The binder covers a mostly helical surface of the bacterial FeS assembly protein IscX, where a nonpolar patch of methionine, isoleucine and alanine lies among charged side chains.

Target sequence: MKWTDVRDIAIELVESKPDVDPLTVRFTDLQEWVMALPGFEDEQERCNEKILEAIQMMWIDERD

The binder is an antibody Fv, starting as: VH: QVQLQQSGPRLVRPSQTLSLTCAISGDSISAAYRYWSWIRQSPSRGLEWLGRTVPYLSGSNDYAVSVKSRITVNPDTSRNQFTLQLNSVTPEDTALYYCARLDMFIITFGFDYWGQGTLVTVSS VL: QSALTQPASVSGSPGQSITISCTGTSSDVGYFAYFSWYQQHPDKAPKVLLYDVSKRPSGVSSRFSGSKSGNTASLTISGLQAEDQADYHCSSDGSDNTQVFGGGTKLTVL

Modelled complex:
């Protein structure tokens, strides 16, 4: 699972962080949580604000 | 098919506000995974990203440092369009202005659809 | 600060391969991870050729290929054709959720 697997990441966040509001998440926390997900294998340098916003958007969509 | 159709004046006096509109068809301005962007082009500076709006994230906007004090990008979800407002223009703001969609998902961070361009001249 | 540097011009003969470079000046986290390339013919809007360094959108010829080494992305055009004569722009992510473009490269086919 890589940074660009935004839907798979969002599904894992819905399951592991059900009480977190995606609109209020700190991006430093979000980055740490994604990198800690089982099966995540990508480089830290491929993480930027745009990819974190994409994950945030998908997380909102999948929660609903 | 997605289309971005631009409109607005081609001549603006110095110190006034440049205002352009980008109308969207074949997509929704409120859709996730899109940045709705303004980019300008001049011979001296090439392509220059100005800013974007993301209505899905409650109007989260980002702007280039060079124009941040003078720019506003406004979504209009009821008309499915977005606007550029650039205040206090000078002749240095003379350029060909484009609106463009940045796709965040299908073609990861690519500007996949562009407006036709509007040449704006700032002159007395 | 973070600028993308491209050569001002390159040239090649029909049938040859050419490479256009695009170099960023920073290795900060998130900078220059997602390069894209655009072709622009005179009086036309730019058209995306490559995204995420090397991926081609549907309808873009396999003669266009991309790579990255460190902060330098490269666009290679093989089997050069007259219609490839255009301006070529690279773009990537900048700081604080911004986007940056290179200065552009004019390709002449001789």
């Amino acid at each position: 699972m890589k940074w660009t697997d935004v839907r798979d990441i969002a599904i894992e966040l819905v399951e592991s962080k059900p009480d977190v509001d995606p609109l209020t998440v700190r991006f430093t926390d979000l980055q740490e949580w994604v990198m800690a997900l089982p099966g995540f294998e990508d480089e830290q340098e491929r993480c930027n604000e745009k990819i974190l916003e994409a994950i945030q958007m998908m997380w909102i969509d999948e929660r609903d | 098919q997605v289309q971005l159709q631009q409109s607005g004046p081609r001549l603006v006096r110095p110190s006034q506000t440049l205002s352009l509109t980008c109308a969207i068809s074949g997509d929704s301005i409120s859709a996730a995974y899109r940045y709705w962007s303004w980019i300008r082009q001049s011979p001296s500076r090439g392509l220059e990203w100005l800013g974007r709006t993301v209505p899905y994230l409650s109007g989260s906007n980002d702007y280039a440092v060079s124009v941040k004090s003078r720019i506003t990008v406004n979504p209009d979800t009821s008309r499915n369009q977005f606007t550029l407002q650039l205040n206090s223009v000078t002749p240095e703001d003379t350029a060909l202005y484009y609106c463009a969609r940045l796709d965040m998902f299908i073609i990861t961070f690519g500007f996949d659809y562009w407006g036709q361009g509007t040449l704006v001249t700032v002159s007395s | 600060q973070s600028a993308l540097t491209q050569p001002a011009s390159v040239s090649g003969s029909p049938g040859q391969s050419i490479t256009i470079s695009c170099t960023g000046t920073s290795s900060d986290v998130g900078y220059f991870a997602y390069f894209s390339w655009y072709q622009q013919h005179p009086d036309k809007a730019p058209k995306v050729l490559l995204y995420d360094v090397s991926k081609r959108p549907s309808g873009v010829s396999s003669r266009f290929s991309g790579s990255k080494s460190g902060n330098t992305a490269s666009l290679t055009i093989s089997g050069l054709q007259a219609e490839d004569q255009a301006d070529y722009h690279c773009s990537s992510d900048g700081s604080d959720n911004t986007q940056v473009f290179g200065g552009g490269t004019k390709l002449t086919v001789l």

Numbering is sequential along each chain. Binder residues are marked heavy or light, and all others belong to the target. Every structure, and every gain, loss or tie, is a computed estimate rather than a measurement.

Q: Light Asp93, in CDR-L3, hydrogen-bonds to target Asn48. What does light D93I do?

A: It is predicted to diminish binding. The variant cannot be placed reliably on the target, but isoleucine's inability to make that hydrogen bond is a plausible cause.

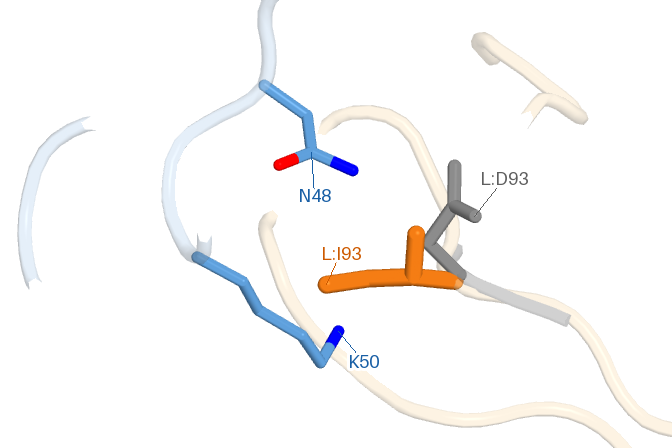
Light D93I is overlaid on the earlier pose near target Asn48 and Lys50, with the old side chain gray, the new one orange and target residues blue. The close-ups each come from a single predicted structure, whose polar contacts are dashed; some don't hold up in repeat predictions, and the text doesn't count them.

Q: Heavy Met104, in CDR-H3, rests against target Lys50 and Ala54. How does heavy M104V fare?

A: Predicted affinity is about unchanged, and the starting design remains the current lead. Valine keeps the Ala54 contact but loses Lys50, suggesting that methionine's extra reach adds little here.

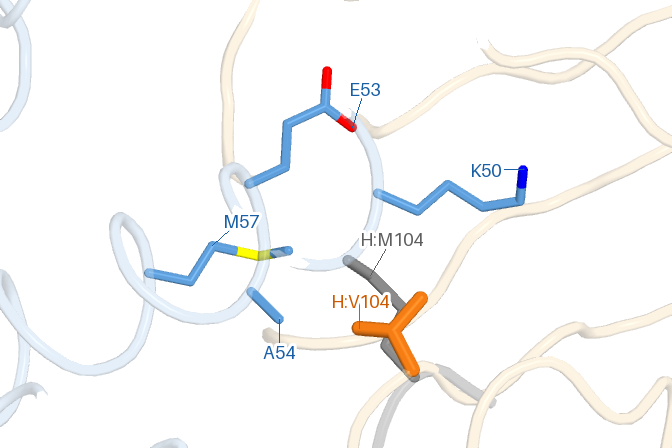
Heavy M104V is shown with target Lys50, Glu53, Ala54 and Met57.

Q: Heavy Leu102, also in CDR-H3, has no consistent target contact. What follows from heavy L102D?

A: Predicted affinity rises sharply, and this becomes the current lead. The aspartate forms a salt bridge with target Lys50, while heavy Tyr35 gains a hydrogen bond to that lysine's backbone. Heavy Arg52 now lies near Lys50 too, so a negative charge probably suits this otherwise positive spot.

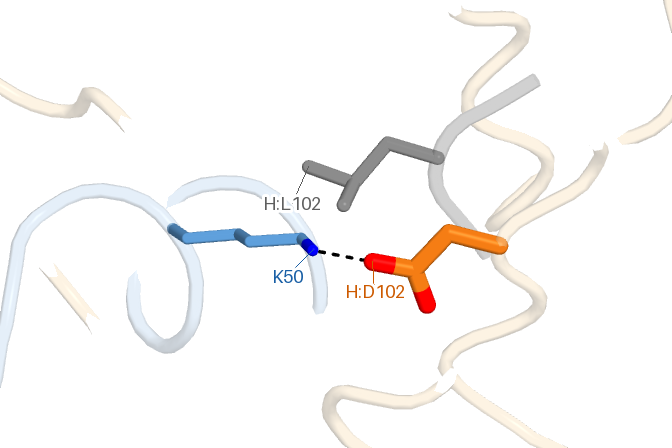
Heavy L102D is shown beside target Lys50.

Q: Light Tyr31, in CDR-L1, makes no lasting contact with the target. How does light Y31R compare?

A: It is inferior by the score and is set aside. Arginine hydrogen-bonds to the backbone of target Cys47, but heavy Phe109 loses its contact with Asn48. The new bond may not repay that loss.

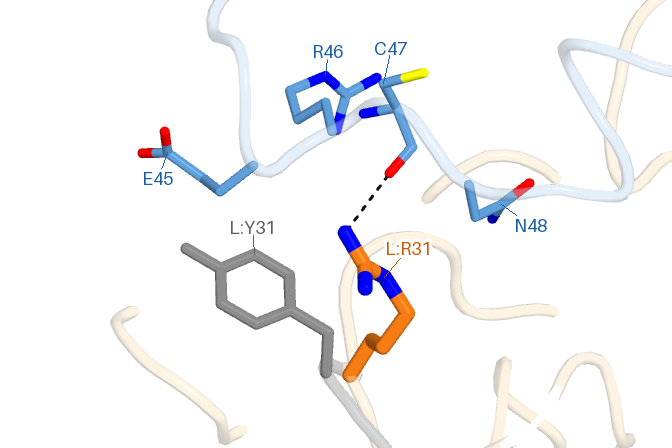
Light Y31R is shown with target Glu45, Arg46, Cys47 and Asn48.

Q: Heavy Asp102 pairs with target Lys50. What happens with heavy D102T?

A: The mutation is expected to reduce affinity, so aspartate stays. Threonine finds no stable partner, and heavy Tyr35 loses its hydrogen bonds to Lys50 and Glu53. Heavy Ser60 and heavy Asp62 engage the lysine instead, apparently without making up the difference.

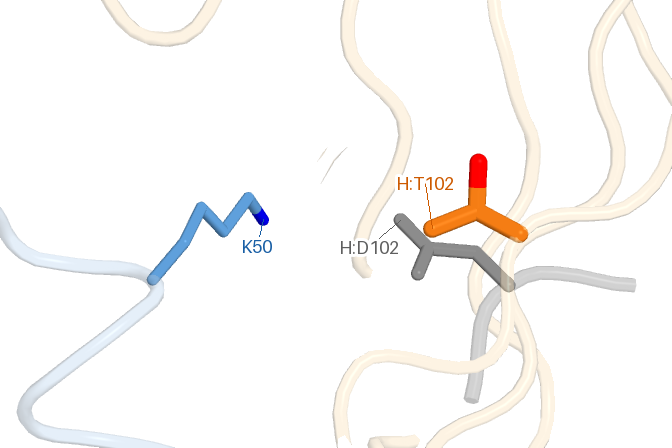
Heavy D102T is shown beside target Lys50.

Q: Heavy Thr108, in CDR-H3, lies against target Thr4. What is the effect of heavy T108P?

A: This step is about level by the score and is not kept. Proline only grazes Thr4, and heavy Tyr35 loses hydrogen bonds. New contacts from heavy Tyr33 and light Ala33 may balance those losses.

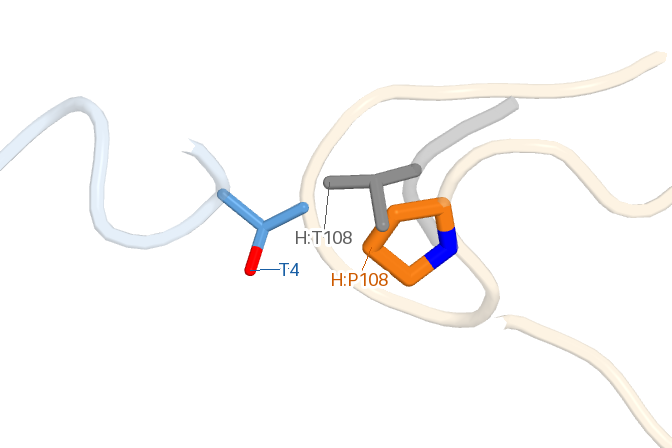
Heavy T108P is shown beside target Thr4.

Q: Heavy Asp102 and light Asp52 (CDR-L2) form salt bridges with target Lys50 and Arg46, respectively. Light Tyr34 (CDR-L1) contacts Thr4, Arg46 and Ile51. What comes of combining heavy D102Y, light Y34N and light D52S?

A: The variant is expected to be a far weaker binder and is dropped. No dependable pose emerges. Removing both salt bridges and an aromatic contact probably hurts, though the blame cannot be apportioned.

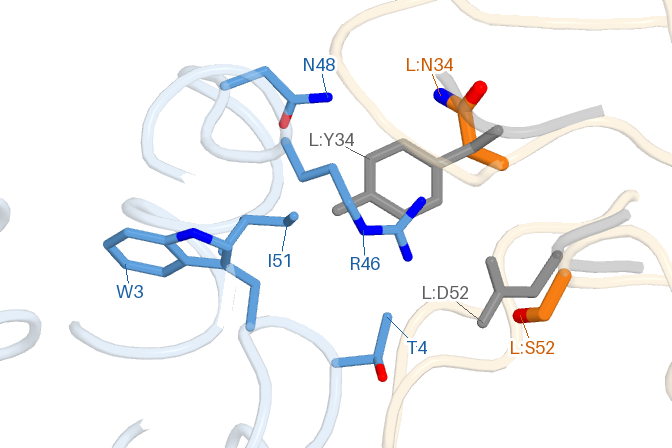
Light Y34N and D52S are overlaid on the earlier pose near target Thr4, Arg46 and Ile51.

Q: Heavy Phe105 (CDR-H3) contacts target Arg7 and Met58. In CDR-L1, light Tyr31 has no regular partner and light Ala33 just brushes Arg46. What do heavy F105V, light Y31R and light A33N do together?

A: They are predicted to boost binding, and all three enter the current lead. Valine keeps the Met58 contact. Light Arg31 and light Asn33 both hydrogen-bond to the backbone of Glu45, and the asparagine also leans on Arg46. These polar contacts may explain the gain, but no single mutation can be credited, and light Y31R alone is inferior by the score.

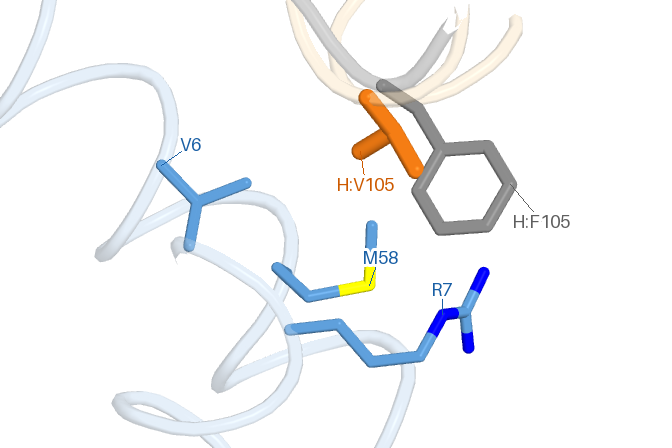
Heavy F105V is shown with target Val6, Arg7 and Met58.

Q: Heavy Ala32, in CDR-H1, sits against target Met57. What about heavy A32K?

A: Predicted affinity falls, and alanine stays. Lysine forms a salt bridge with Asp61 but leaves Met57, as do heavy Tyr35 and heavy Val54, while heavy Tyr56 loses Ile60. The lost nonpolar packing seems to outweigh the new charge pair.

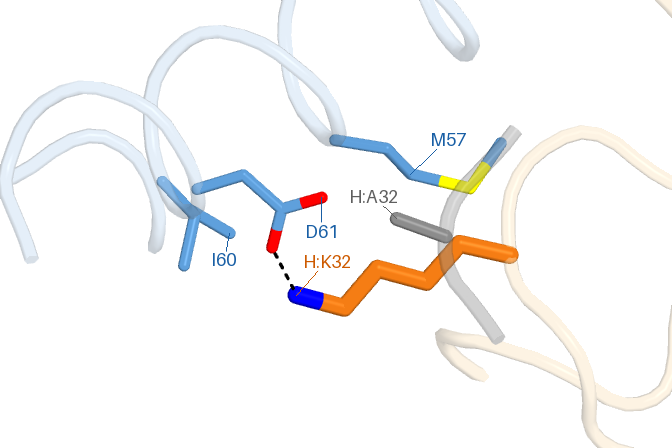
Heavy A32K is shown with target Met57, Ile60 and Asp61.

Q: What if the same alanine, beside target Met57, is changed by heavy A32Y?

A: This too is expected to reduce affinity and is not adopted. Tyrosine touches both Met57 and Asp61, so the contacts do not explain the result. Together with the lysine variant, it suggests that a small residue fits better.

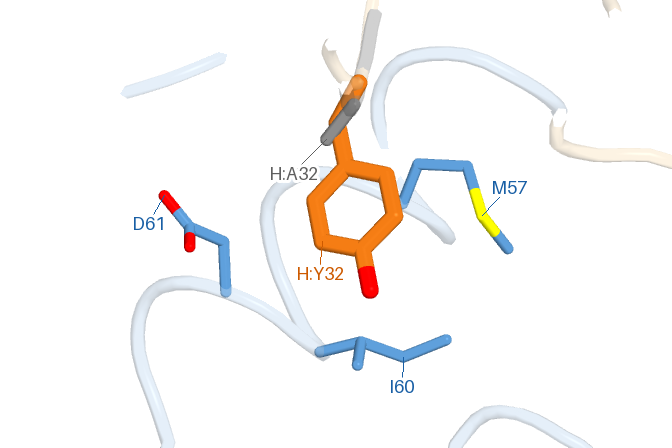
Heavy A32Y is shown with target Met57, Ile60 and Asp61.

Q: Light Tyr34 nestles against target Thr4, Arg46 and Ile51 and hydrogen-bonds to the Arg46 backbone. How does light Y34L fare?

A: It is far inferior by the score, so tyrosine remains. Leucine retains only Ile51, and light Asn33 loses its bond to Glu45. Despite new hydrogen bonds from CDR-L3, the broad ring and its hydroxyl appear hard to replace.

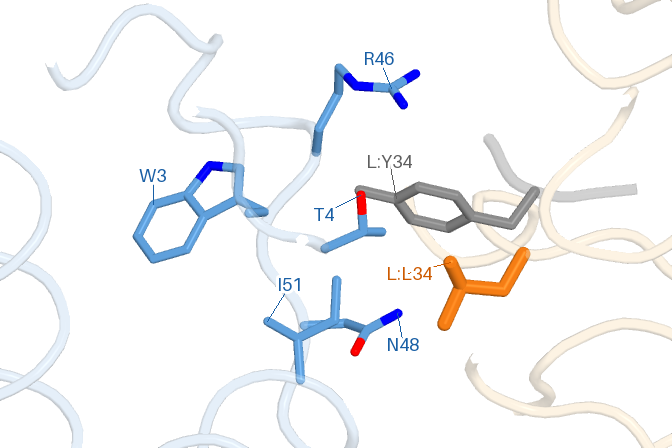
Light Y34L is shown with target Thr4, Arg46 and Ile51.

Q: Heavy Leu57 (CDR-H2) contacts target Glu53 and Met57, heavy Val105 meets Met58, and heavy Phe109 (CDR-H3) covers Lys50 and Ile51. What results from heavy L57I, V105L and F109N?

A: Predicted affinity falls steeply, leaving the current lead in place. The new leucine adds Val6, but isoleucine loses Met57 and asparagine merely skims Lys50. Reduced hydrophobic coverage is a likely cause, although this step isolates none of the mutations.

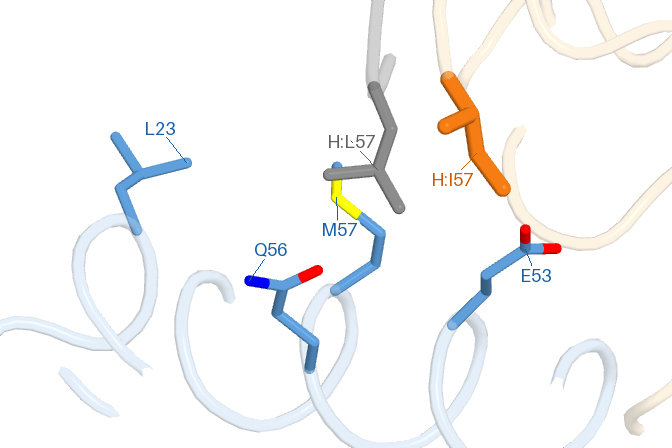
Heavy L57I is shown with target Leu23, Glu53, Gln56 and Met57.

Q: Heavy Tyr33, in CDR-H1, rests on target Met58. What does heavy Y33G do?

A: It is expected to enhance affinity and joins the current lead. Glycine hardly reaches Met57 or Met58, but heavy Ala32 gains contact with Asp61, heavy Phe109 regains Asn48, and light Asn97 hydrogen-bonds to Glu53. Less bulk or a more flexible backbone may let the surrounding loops settle closer.

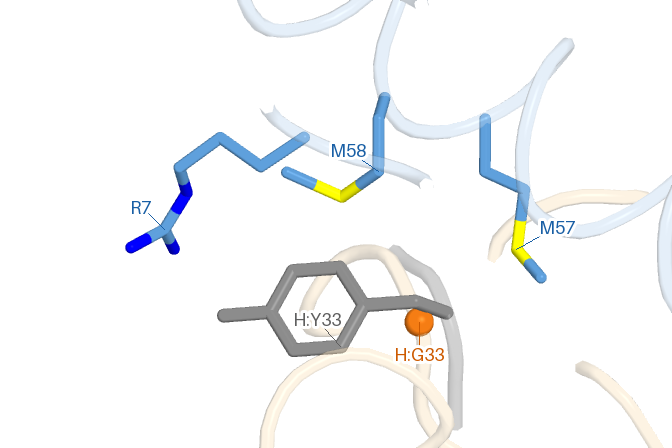
Heavy Y33G is shown with target Arg7, Met57 and Met58.

Q: Heavy Tyr35 (CDR-H1) hydrogen-bonds to target Glu53 and the Lys50 backbone. Heavy Tyr56 (CDR-H2) contacts Met57 and Ile60 and bonds to the Asp61 backbone. Light Asp52 now only grazes Thr4 and Arg46. How do heavy Y35P, heavy Y56R and light D52I fare?

A: The set is predicted to diminish binding greatly and is discarded. Without a trustworthy pose, the new contacts are unknown. Losing both tyrosines probably costs packing and hydrogen bonds, and proline may also distort its loop.

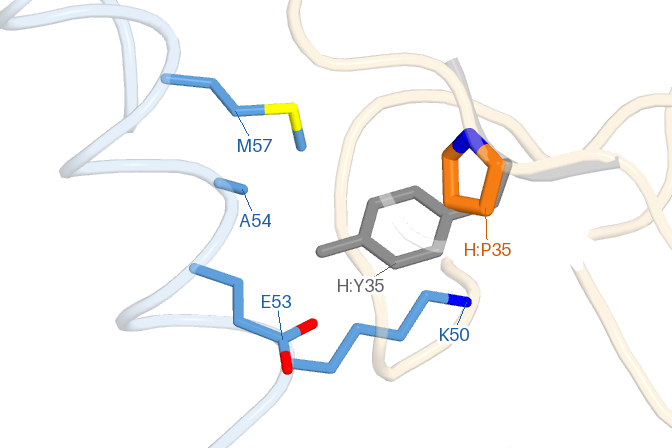
Heavy Y35P is overlaid on the earlier pose near target Lys50, Glu53, Ala54 and Met57.

Q: Those heavy-chain tyrosines both lie against target Met57, while light Asp93 now scarcely meets Asn48. What about heavy Y35W, heavy Y56R and light D93R?

A: A much weaker binder is expected, again with no reliable pose, and the current lead stands. Tryptophan lacks tyrosine's hydroxyl, and added positive charge may be unwelcome near Lys50, but the individual effects cannot be separated.

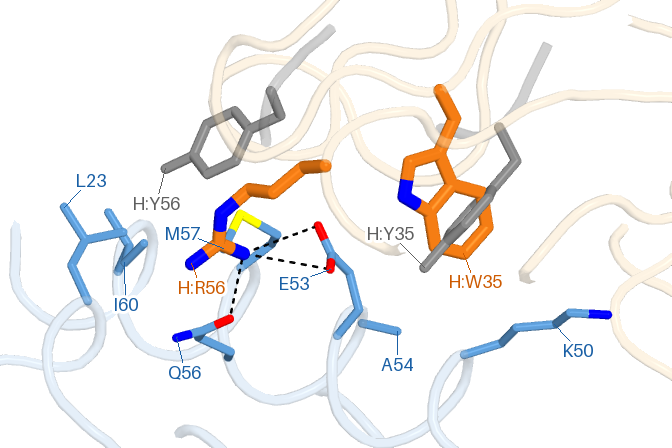
Heavy Y35W and Y56R are shown with target Lys50, Glu53, Met57 and Ile60.

Q: Heavy Leu57 contacts target Glu53 and Met57, and heavy Phe109 spans Asn48, Lys50 and Ile51. Light Asn97 (CDR-L3) hydrogen-bonds to Glu53 and the Lys50 backbone. What follows from heavy L57N, heavy F109Y and light N97S?

A: The combination is inferior by the score and is not kept. Tyrosine preserves the Lys50 and Ile51 packing and hydrogen-bonds to Asn48. However, heavy Asn57 leaves Met57 and light Ser97 lacks the former hydrogen bonds, losses that plausibly outweigh the gain.

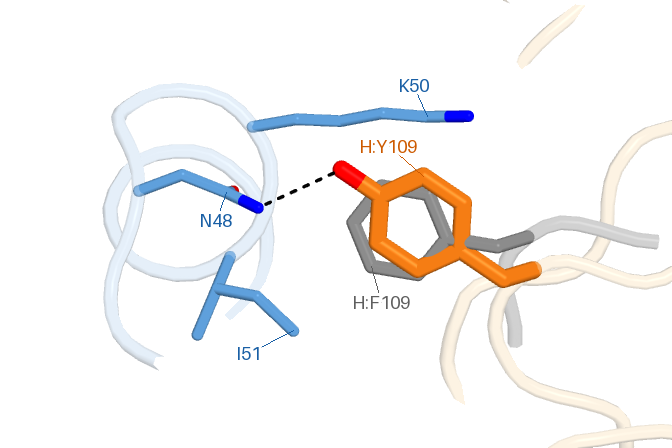
Heavy F109Y is shown with target Asn48, Lys50 and Ile51.

The best design overall carries heavy Y33G, L102D and F105V with light Y31R and A33N. It is far superior to the start by the score, and its interface is modelled with confidence.

Final sequence: VH: QVQLQQSGPRLVRPSQTLSLTCAISGDSISAAGRYWSWIRQSPSRGLEWLGRTVPYLSGSNDYAVSVKSRITVNPDTSRNQFTLQLNSVTPEDTALYYCARDDMVIITFGFDYWGQGTLVTVSS VL: QSALTQPASVSGSPGQSITISCTGTSSDVGRFNYFSWYQQHPDKAPKVLLYDVSKRPSGVSSRFSGSKSGNTASLTISGLQAEDQADYHCSSDGSDNTQVFGGGTKLTVL

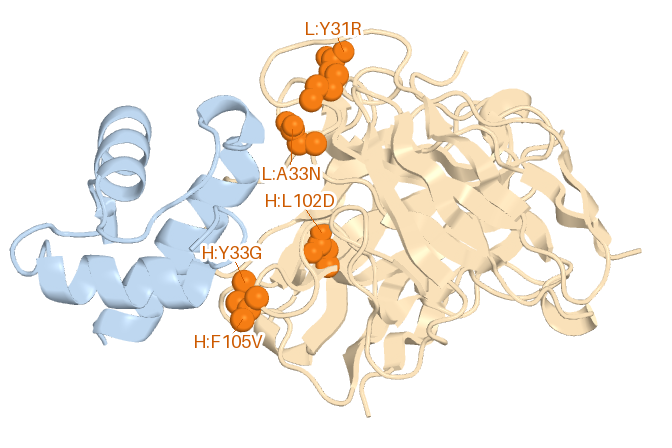
The final complex shows the target in pale blue and the binder in pale orange, with side chains that differ from the start as orange spheres.

Q: What does this target want from a binder?

A: The predictions most clearly favor aspartate at heavy 102, paired with target Lys50, and tyrosine at light 34, against Thr4, Arg46 and Ile51. They also favor small residues at heavy 32 and 33, beside Met57 and Met58.

Evidence from combined mutations is less specific. It supports tyrosines at heavy 35 and 56 and leucine at heavy 57 around Met57, an aromatic ring at heavy 109 over Lys50 and Ile51, and hydrogen-bonding asparagines at light 33 and 97. Heavy 104 tolerates valine and heavy 108 proline, with no predicted benefit.

The predictions argue against removing the acid beside Lys50, putting isoleucine at light 93, enlarging heavy 32, or trading nonpolar packing on Met57 for a new polar contact.